Minibinder design against a bacterial YCII-related domain-containing protein

Target sequence: MAKAIKVSDLYSQPPGEFYLLYNLTMIIVLDRKITPEEFENAKEVYPDYIKTVVDTEKSVMAVGGEFHIDCEEALISQGSKLENLYGGGYRVSTKEVEYIAMSNFKPVLNKITYEVMDHEIRKKIYSLTKEYLEI

Starting binder: EREREEDERDEREIEEALEKLSAKSPELKELKKVVGEDPELTQKLLGKVKRPLEELVGDRDNPAVMKVIEKFLKKLLGLD

Predicted complex (target, then binder):
């Protein structure tokens, strides 16, 4: 079941000194194709770009918002494990899948590139992003 | 994929922004001093800088731009 999660519900206090959209932004966790209404909400911060984080084990994804870390935290709040999470994006105008995110840099897990390089993981990100976000 | 000339322009903008952030961020300054000495503090400080760094990127999450930041962090952390 898709679920909308307020970014402000992920944290006990705002992360960092300033976060303009903290109280306004929703993250959508998808286990099926996004609806047109949800799609417009996911484009609220960036009109041509949707930030995504995929859970490759559960085959769910969090989309939208200003920061990949918020998508990542949304999935963790729903039971995902950090080791299965990969960030990327969807470029709305070109329908292209992107495989990079600031949240991918996780030295504690020996993941030291922002771009996902593993071919099998890229294939899974591609398929989930196309299945869930292309309308 | 973004065009080569657009990537080069974005790379320069990010490099300039990183220079400004490094001059003003106490977390980045401290990170440079403690890396190699205190792994736990290094990871804590790295966590605190992720959001300011992503704010610089905005919706420019393409390989060319992200490699600039990645190279910066790897150099800072001694992972290059």
């Amino acid at each position: 079941m898709a679920k909308a999660i307020k970014v402000s519900d992920l944290y006990s206090q705002p992360p960092g000194e300033f976060y303009l959209l903290y109280n306004l932004t929703m993250i959508i966790v998808l286990d099926r194709k996004i609806t047109p209404e949800e799609f417009e909400n996911a484009k609220e911060v960036y009109p041509d770009y949707i930030k995504t984080v995929v859970d490759t084990e559960k085959s769910v994804m969090a989309v939208g918002g200003e920061f990949h870390i918020d998508c990542e935290e949304a999935l963790i709040s729903q039971g995902s494990k950090l080791e299965n999470l990969y960030g990327g994006g969807y470029r709305v105008s070109t329908k292209e899948v992107e495989y990079i995110a600031m949240s991918n840099f996780k030295p504690v897990l020996n993941k030291i590139t922002y771009e996902v390089m593993d071919h099998e993981i890229r294939k899974k990100i591609y398929s989930l992003t196309k299945e869930y976000l292309e309308i | 994929e973004r065009e080569r000339e657009e990537d080069e322009r974005d790379e320069r903008e990010i490099e300039e922004a990183l220079e400004k952030l490094s001059a003003k961020s106490p977390e980045l300054k401290e990170l440079k001093k403690v890396v190699g000495e205190d792994p736990e503090l290094t990871q804590k400080l790295l966590g605190k800088v992720k959001r300011p760094l992503e704010e610089l990127v905005g919706d420019r999450d393409n390989p060319a731009v992200m490699k600039v930041i990645e190279k910066f962090l790897k150099k800072l952390l001694g992972l290059d």

All structures and binding changes described here were predicted by computer, and none was measured.

Mutant 1. L46N replaced a leucine in binder helix 3 that lay against target loop residues F105 and P107. It ranked far worse than the starting design, which remained the incumbent. No reliable binding pose emerged. Asparagine is close to leucine in size but polar, and probably suited the nonpolar rings poorly.

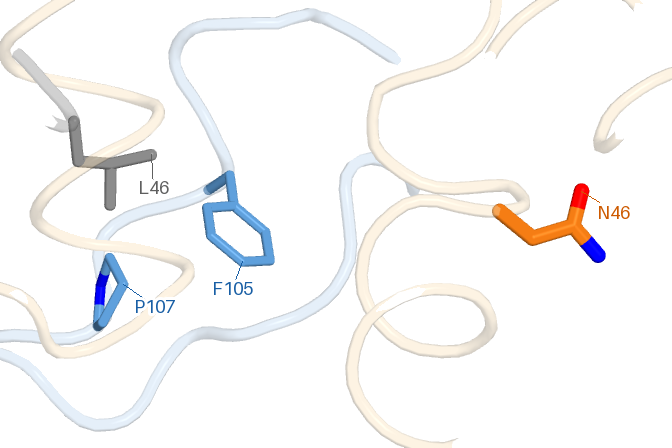
L46N overlaid on the earlier pose, with the old side chain gray, the new one orange, and target F105 and P107 blue. The close-ups each come from a single predicted structure, whose polar contacts are dashed; the discussion ignores those that don't recur across predictions.

Mutant 2. E54Y changed a helix 3 glutamate that formed a salt bridge with target K51, hydrogen-bonded to the backbone and side chain of target H68, and touched target F67 and M102. The mutant ranked far worse and could not be placed with confidence. A bulky, neutral tyrosine presumably could not reproduce the carboxylate's polar network.

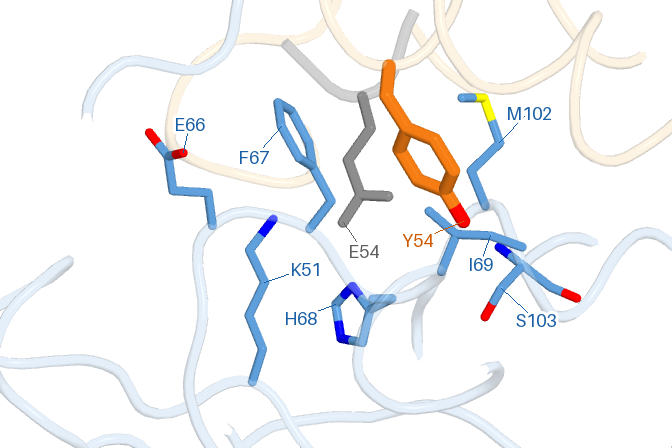
E54Y with target K51, F67, H68 and M102.

Mutant 3. D59S and N62S altered the binder loop between helices 3 and 4. D59 had rested on target Y46 and Y49, with its backbone hydrogen-bonded to target R91, while N62 only grazed target I100. Together they ranked worse, and the pose was uncertain. Losing the better-connected D59 was the likelier cause, though the two mutations were not separated.

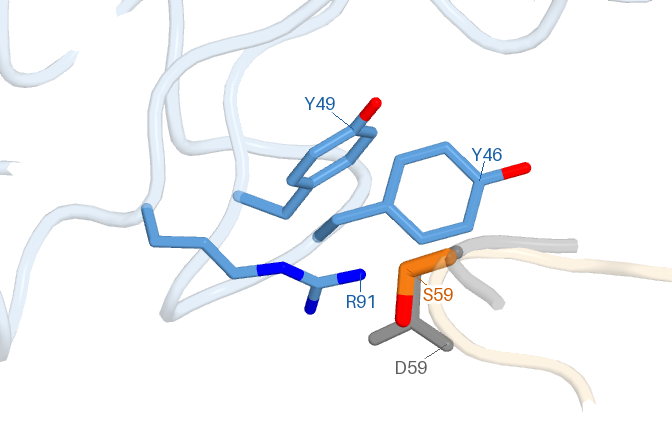
D59S with target Y46, Y49 and R91.

Mutant 4. L73M exchanged a helix 4 leucine that touched target F105. The ranking hardly moved, and the incumbent stayed. Methionine kept the contact, suggesting that either hydrophobic side chain would serve. Elsewhere, binder K50 and R51 gained interactions while binder G58 and D59 lost some, changes that may have offset each other.

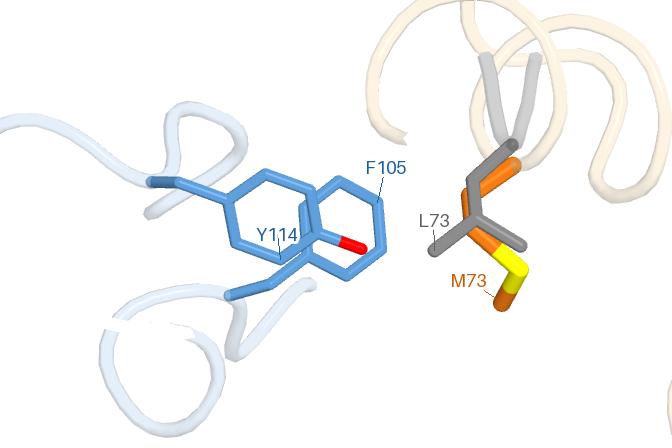
L73M with target F105 and Y114.

Mutant 5. P63Q replaced a proline at the start of helix 4 that sat against target I100. This ranked better and became the incumbent. Glutamine traded that contact for a hydrogen bond to target E115, and binder E55 settled against target F67. A longer side chain able to donate hydrogen bonds probably made better use of the nearby target loop.

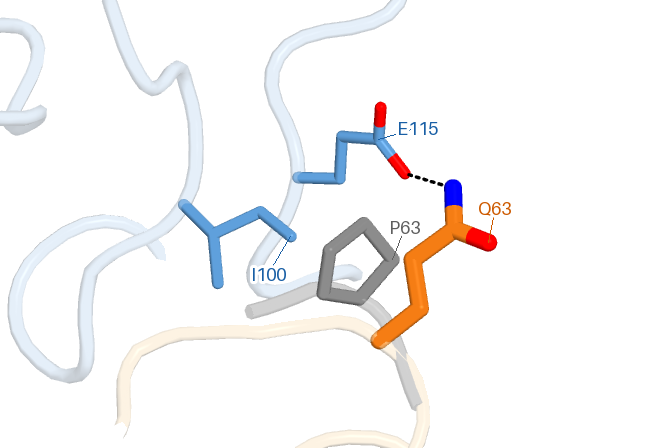
P63Q with target I100 and E115.

Mutant 6. E55K reversed the charge of a helix 3 residue that touched target F67 and lay near the negative target E66. It ranked about level with the incumbent and was not kept. Lysine preserved the F67 contact and removed the like-charge pairing, so that repulsion had apparently cost little.

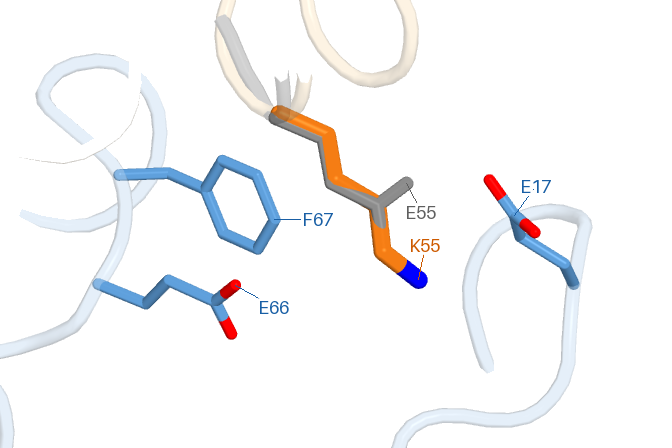
E55K with target E17, E66 and F67.

Mutant 7. D59Q lengthened and neutralized the loop aspartate that contacted target Y46, Y49 and R91. The result ranked far worse, with no dependable pose. Taken with mutant 3, this suggested that the site needed aspartate's short shape or its charge, perhaps to hold the loop's conformation near the positive R91.

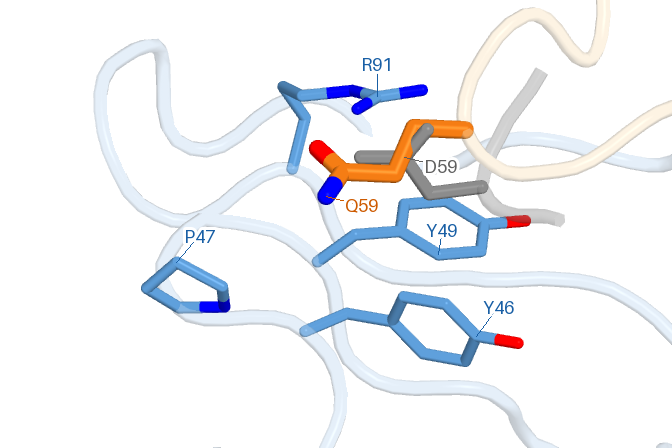
D59Q with target Y46, Y49 and R91.

Mutant 8. L77W enlarged a helix 4 leucine that met target F105. The mutant ranked worse. Tryptophan reached target P107 as well, and binder L79 touched target I112. However, binder E70 and K74 lost their hydrogen bonds to the backbone of target Y114 and I112, and binder I69 left Y114. The large ring may have nudged helix 4 away from that loop.

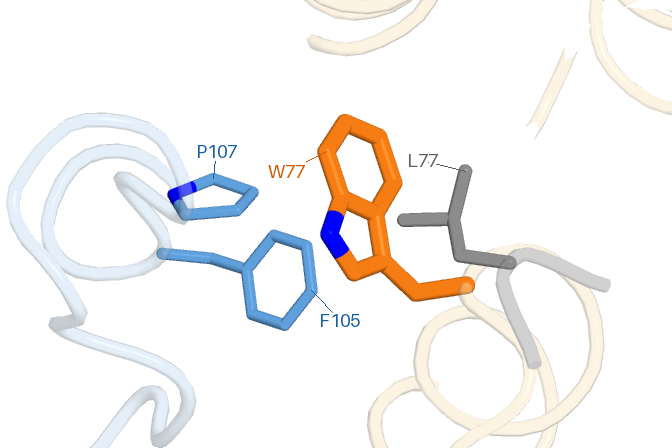
L77W with target F105 and P107.

Mutant 9. E54Q and E55K changed adjacent helix 3 glutamates, the first bonded to target K51 and H68, the second beside target E66 and F67. The pair ranked far worse and gave no trustworthy pose. Since E55K alone had been neutral, suspicion fell on E54Q. Glutamine retains glutamate's shape but cannot form a salt bridge, implying that the charge mattered.

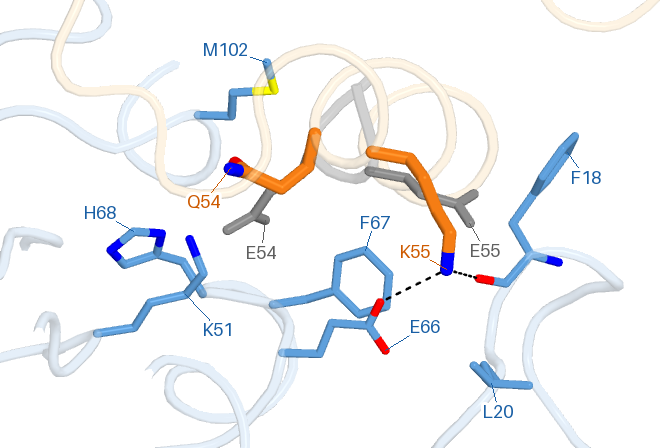
E54Q and E55K with target K51, E66, F67 and H68.

Mutant 10. D61W replaced a loop aspartate that, in the incumbent, touched target Y49 and formed a salt bridge with target K51. It ranked worse. Tryptophan spread across target Y49, H68, I100, A101 and M102, but the salt bridge disappeared, as did hydrogen bonds from binder G58 to target K51 and from binder E70 to target Y114. Its bulk probably displaced neighboring interactions worth more than the added packing.

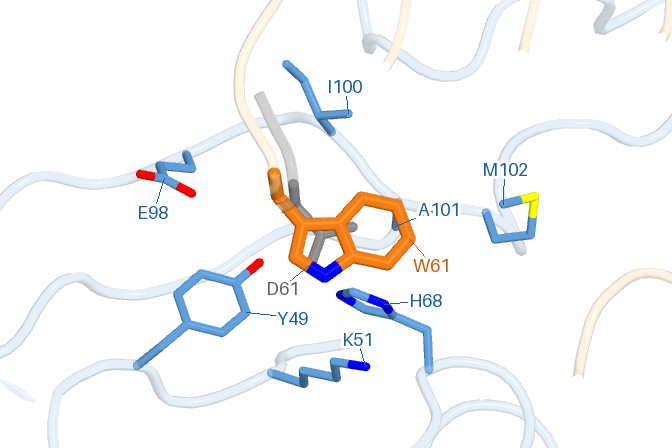
D61W with target Y49, K51, H68, I100, A101 and M102.

Mutant 11. L77I swapped the leucine on target F105 for its isomer. This ranked worse than the incumbent. Isoleucine held F105 and added target P107, while binder K74 and L79 gained contacts with target F105 and I112, respectively. The contacts did not explain the decline, although a side chain branched next to the backbone is generally less comfortable in a helix.

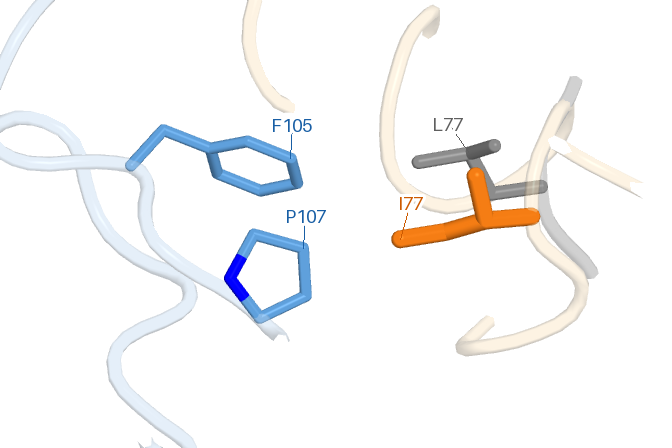
L77I with target F105 and P107.

Mutant 12. Q63H changed the helix 4 glutamine that hydrogen-bonded to target E115. The mutant ranked better and took over as incumbent. Histidine bonded to target Y114 instead, and binder L79 reached target I112, while binder E54 and M66 lost packing on target M102 and I100, respectively. Both improvements at position 63 brought a hydrogen bond to the same target loop, and the more rigid histidine may have presented it better.

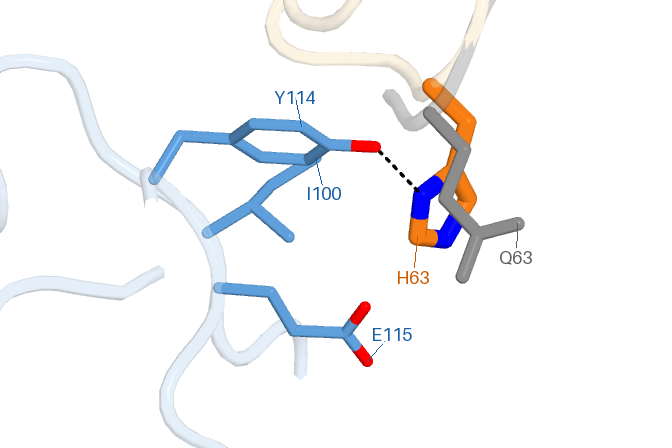
Q63H with target I100, Y114 and E115.

Mutant 13. D61P and L77M were made together. Loop residue D61 had touched target Y49 and I100 and paired with target K51, while L77 in helix 4 lay on target F105. The combination ranked better, and both mutations entered the incumbent. Proline kept the packing without the salt bridge, which was evidently dispensable, and methionine stayed on F105. Proline may have stiffened the loop, or the flexible methionine may have fitted more easily, but neither could be credited separately.

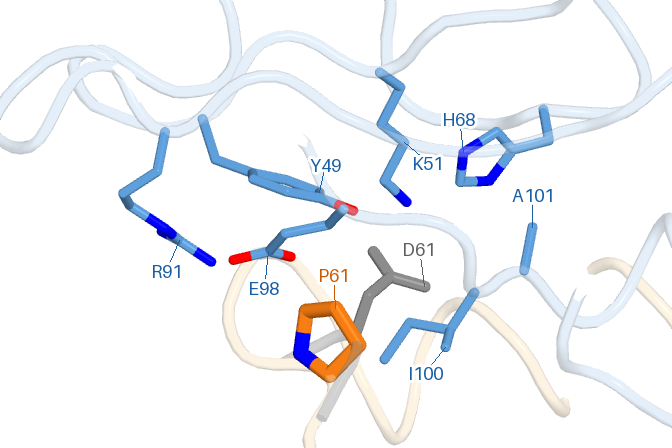
D61P with target Y49, K51 and I100.

Mutant 14. E55K was tried on the new incumbent, where the glutamate's only notable interaction was its proximity to the like-charged target E66. The ranking was essentially unchanged, so E55 stayed. This time lysine formed a salt bridge with E66. The pair may have been too exposed to water to add much to predicted binding.

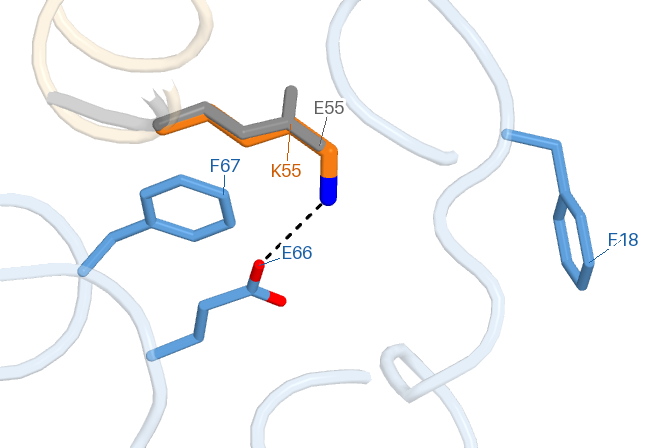
E55K with target F18, E66 and F67.

Mutant 15. E1S changed the binder's N-terminus, and G47K added a side chain in helix 3. Neither original residue had a lasting contact with the target. This mutant ranked better, and both changes were carried into the incumbent. S1 still made no steady contact, whereas K47 lay against target I69 and E73 and formed a salt bridge with the latter. Those contacts, plus lysine's greater helix propensity, made G47K the more plausible contributor, though it was not tested alone.

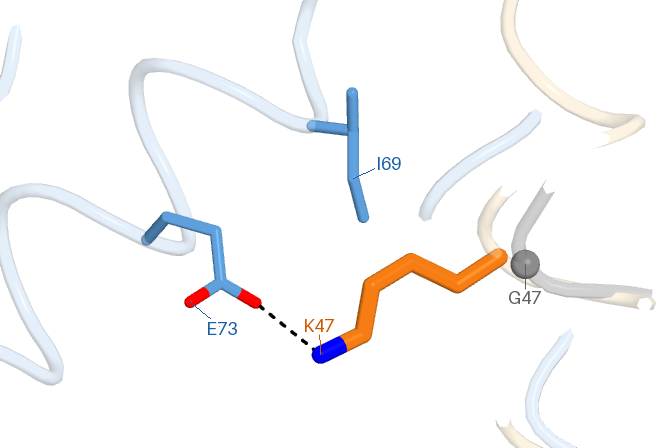
G47K with target I69 and E73.

Mutant 16. L41K and K50I both fell in helix 3. L41 had no persistent target contact, while K50 touched target S103 and F105 and hydrogen-bonded to the F105 backbone. The mutant ranked about the same, and neither mutation was kept. K41 stayed off the interface, and I50 moved onto target M102. Binder K47 lost its contact with target I69, but binder E54 bonded to that residue's backbone, binder E70 bonded to target T113, and binder L79 met target P107. These gains may have balanced the losses.

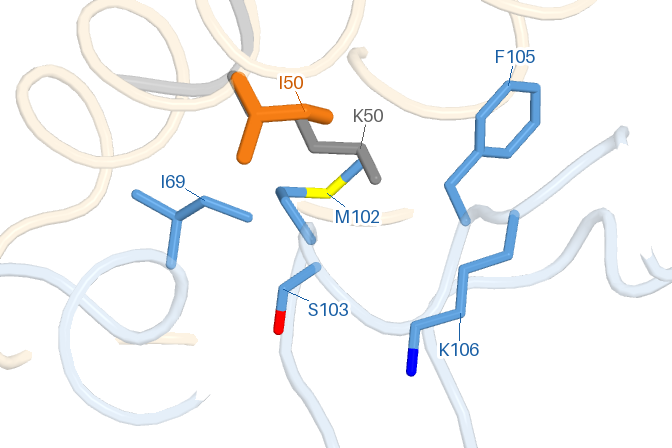
K50I with target M102, S103 and F105.

Mutant 17. E54S shortened the helix 3 glutamate that paired with target K51, hydrogen-bonded to target H68 and touched target F67. It ranked far worse. Serine retained only the F67 contact, and new packing by binder T42, Q43 and E55 did not compensate. Small, large and similarly sized neutral replacements had all accompanied steep drops, pointing to a need for the carboxylate.

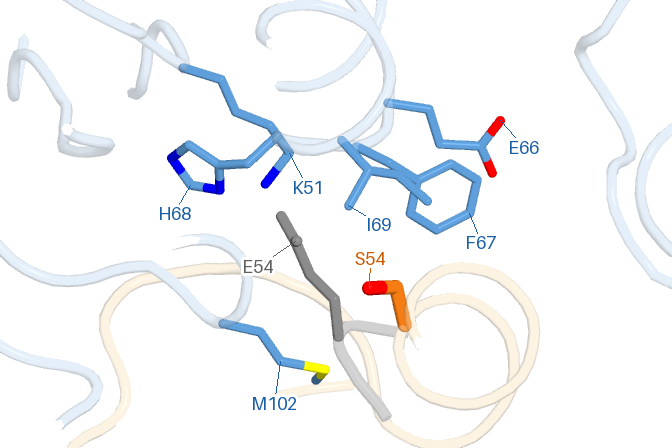
E54S with target K51, F67 and H68.

The best design was mutant 15, which carried E1S, G47K, D61P, P63H and L77M. It ranked far better than the start, and its interface was predicted with confidence.

Final binder: SREREEDERDEREIEEALEKLSAKSPELKELKKVVGEDPELTQKLLKKVKRPLEELVGDRPNHAVMKVIEKFLKKLMGLD

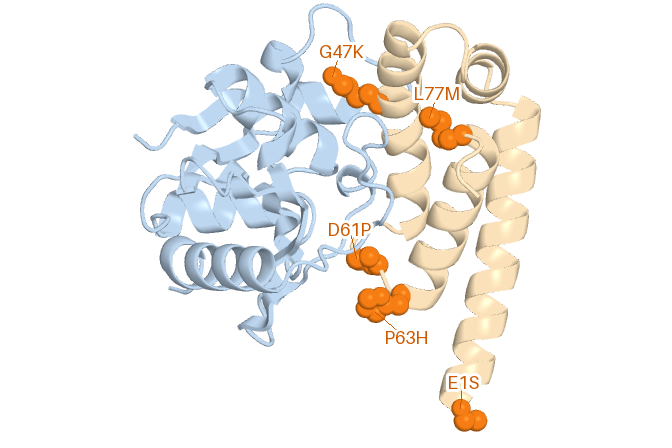
The final complex, with the target pale blue, the binder pale orange, and side chains that differ from the start as orange spheres.

The predictions favored a binder that kept three residues: E54 for its charged network with target K51 and H68, D59 against target Y46, Y49 and R91, and the hydrophobic L46 on target F105 and P107. Target F105 also drew nonpolar side chains from helix 4, with leucine or methionine accepted at binder positions 73 and 77.

Around these anchors, the model preferred a hydrogen-bonding residue at binder position 63, with histidine toward target Y114 the best tried. The favored design also had a compact proline at 61 and a lysine at 47 facing target E73, though each arrived with another mutation. Binder R51, paired with target D70, and binder M66 and E70, against target Y114, contributed contacts but were never varied. Binder position 55 accepted either charge, and position 50 tolerated isoleucine alongside L41K.

The predictions argued against neutralizing binder E54, replacing D59, putting a polar residue at 46, or using tryptophan at 61 or 77 and isoleucine at 77. Extra contacts alone did not ensure stronger predicted binding, especially when they came at the expense of existing hydrogen bonds.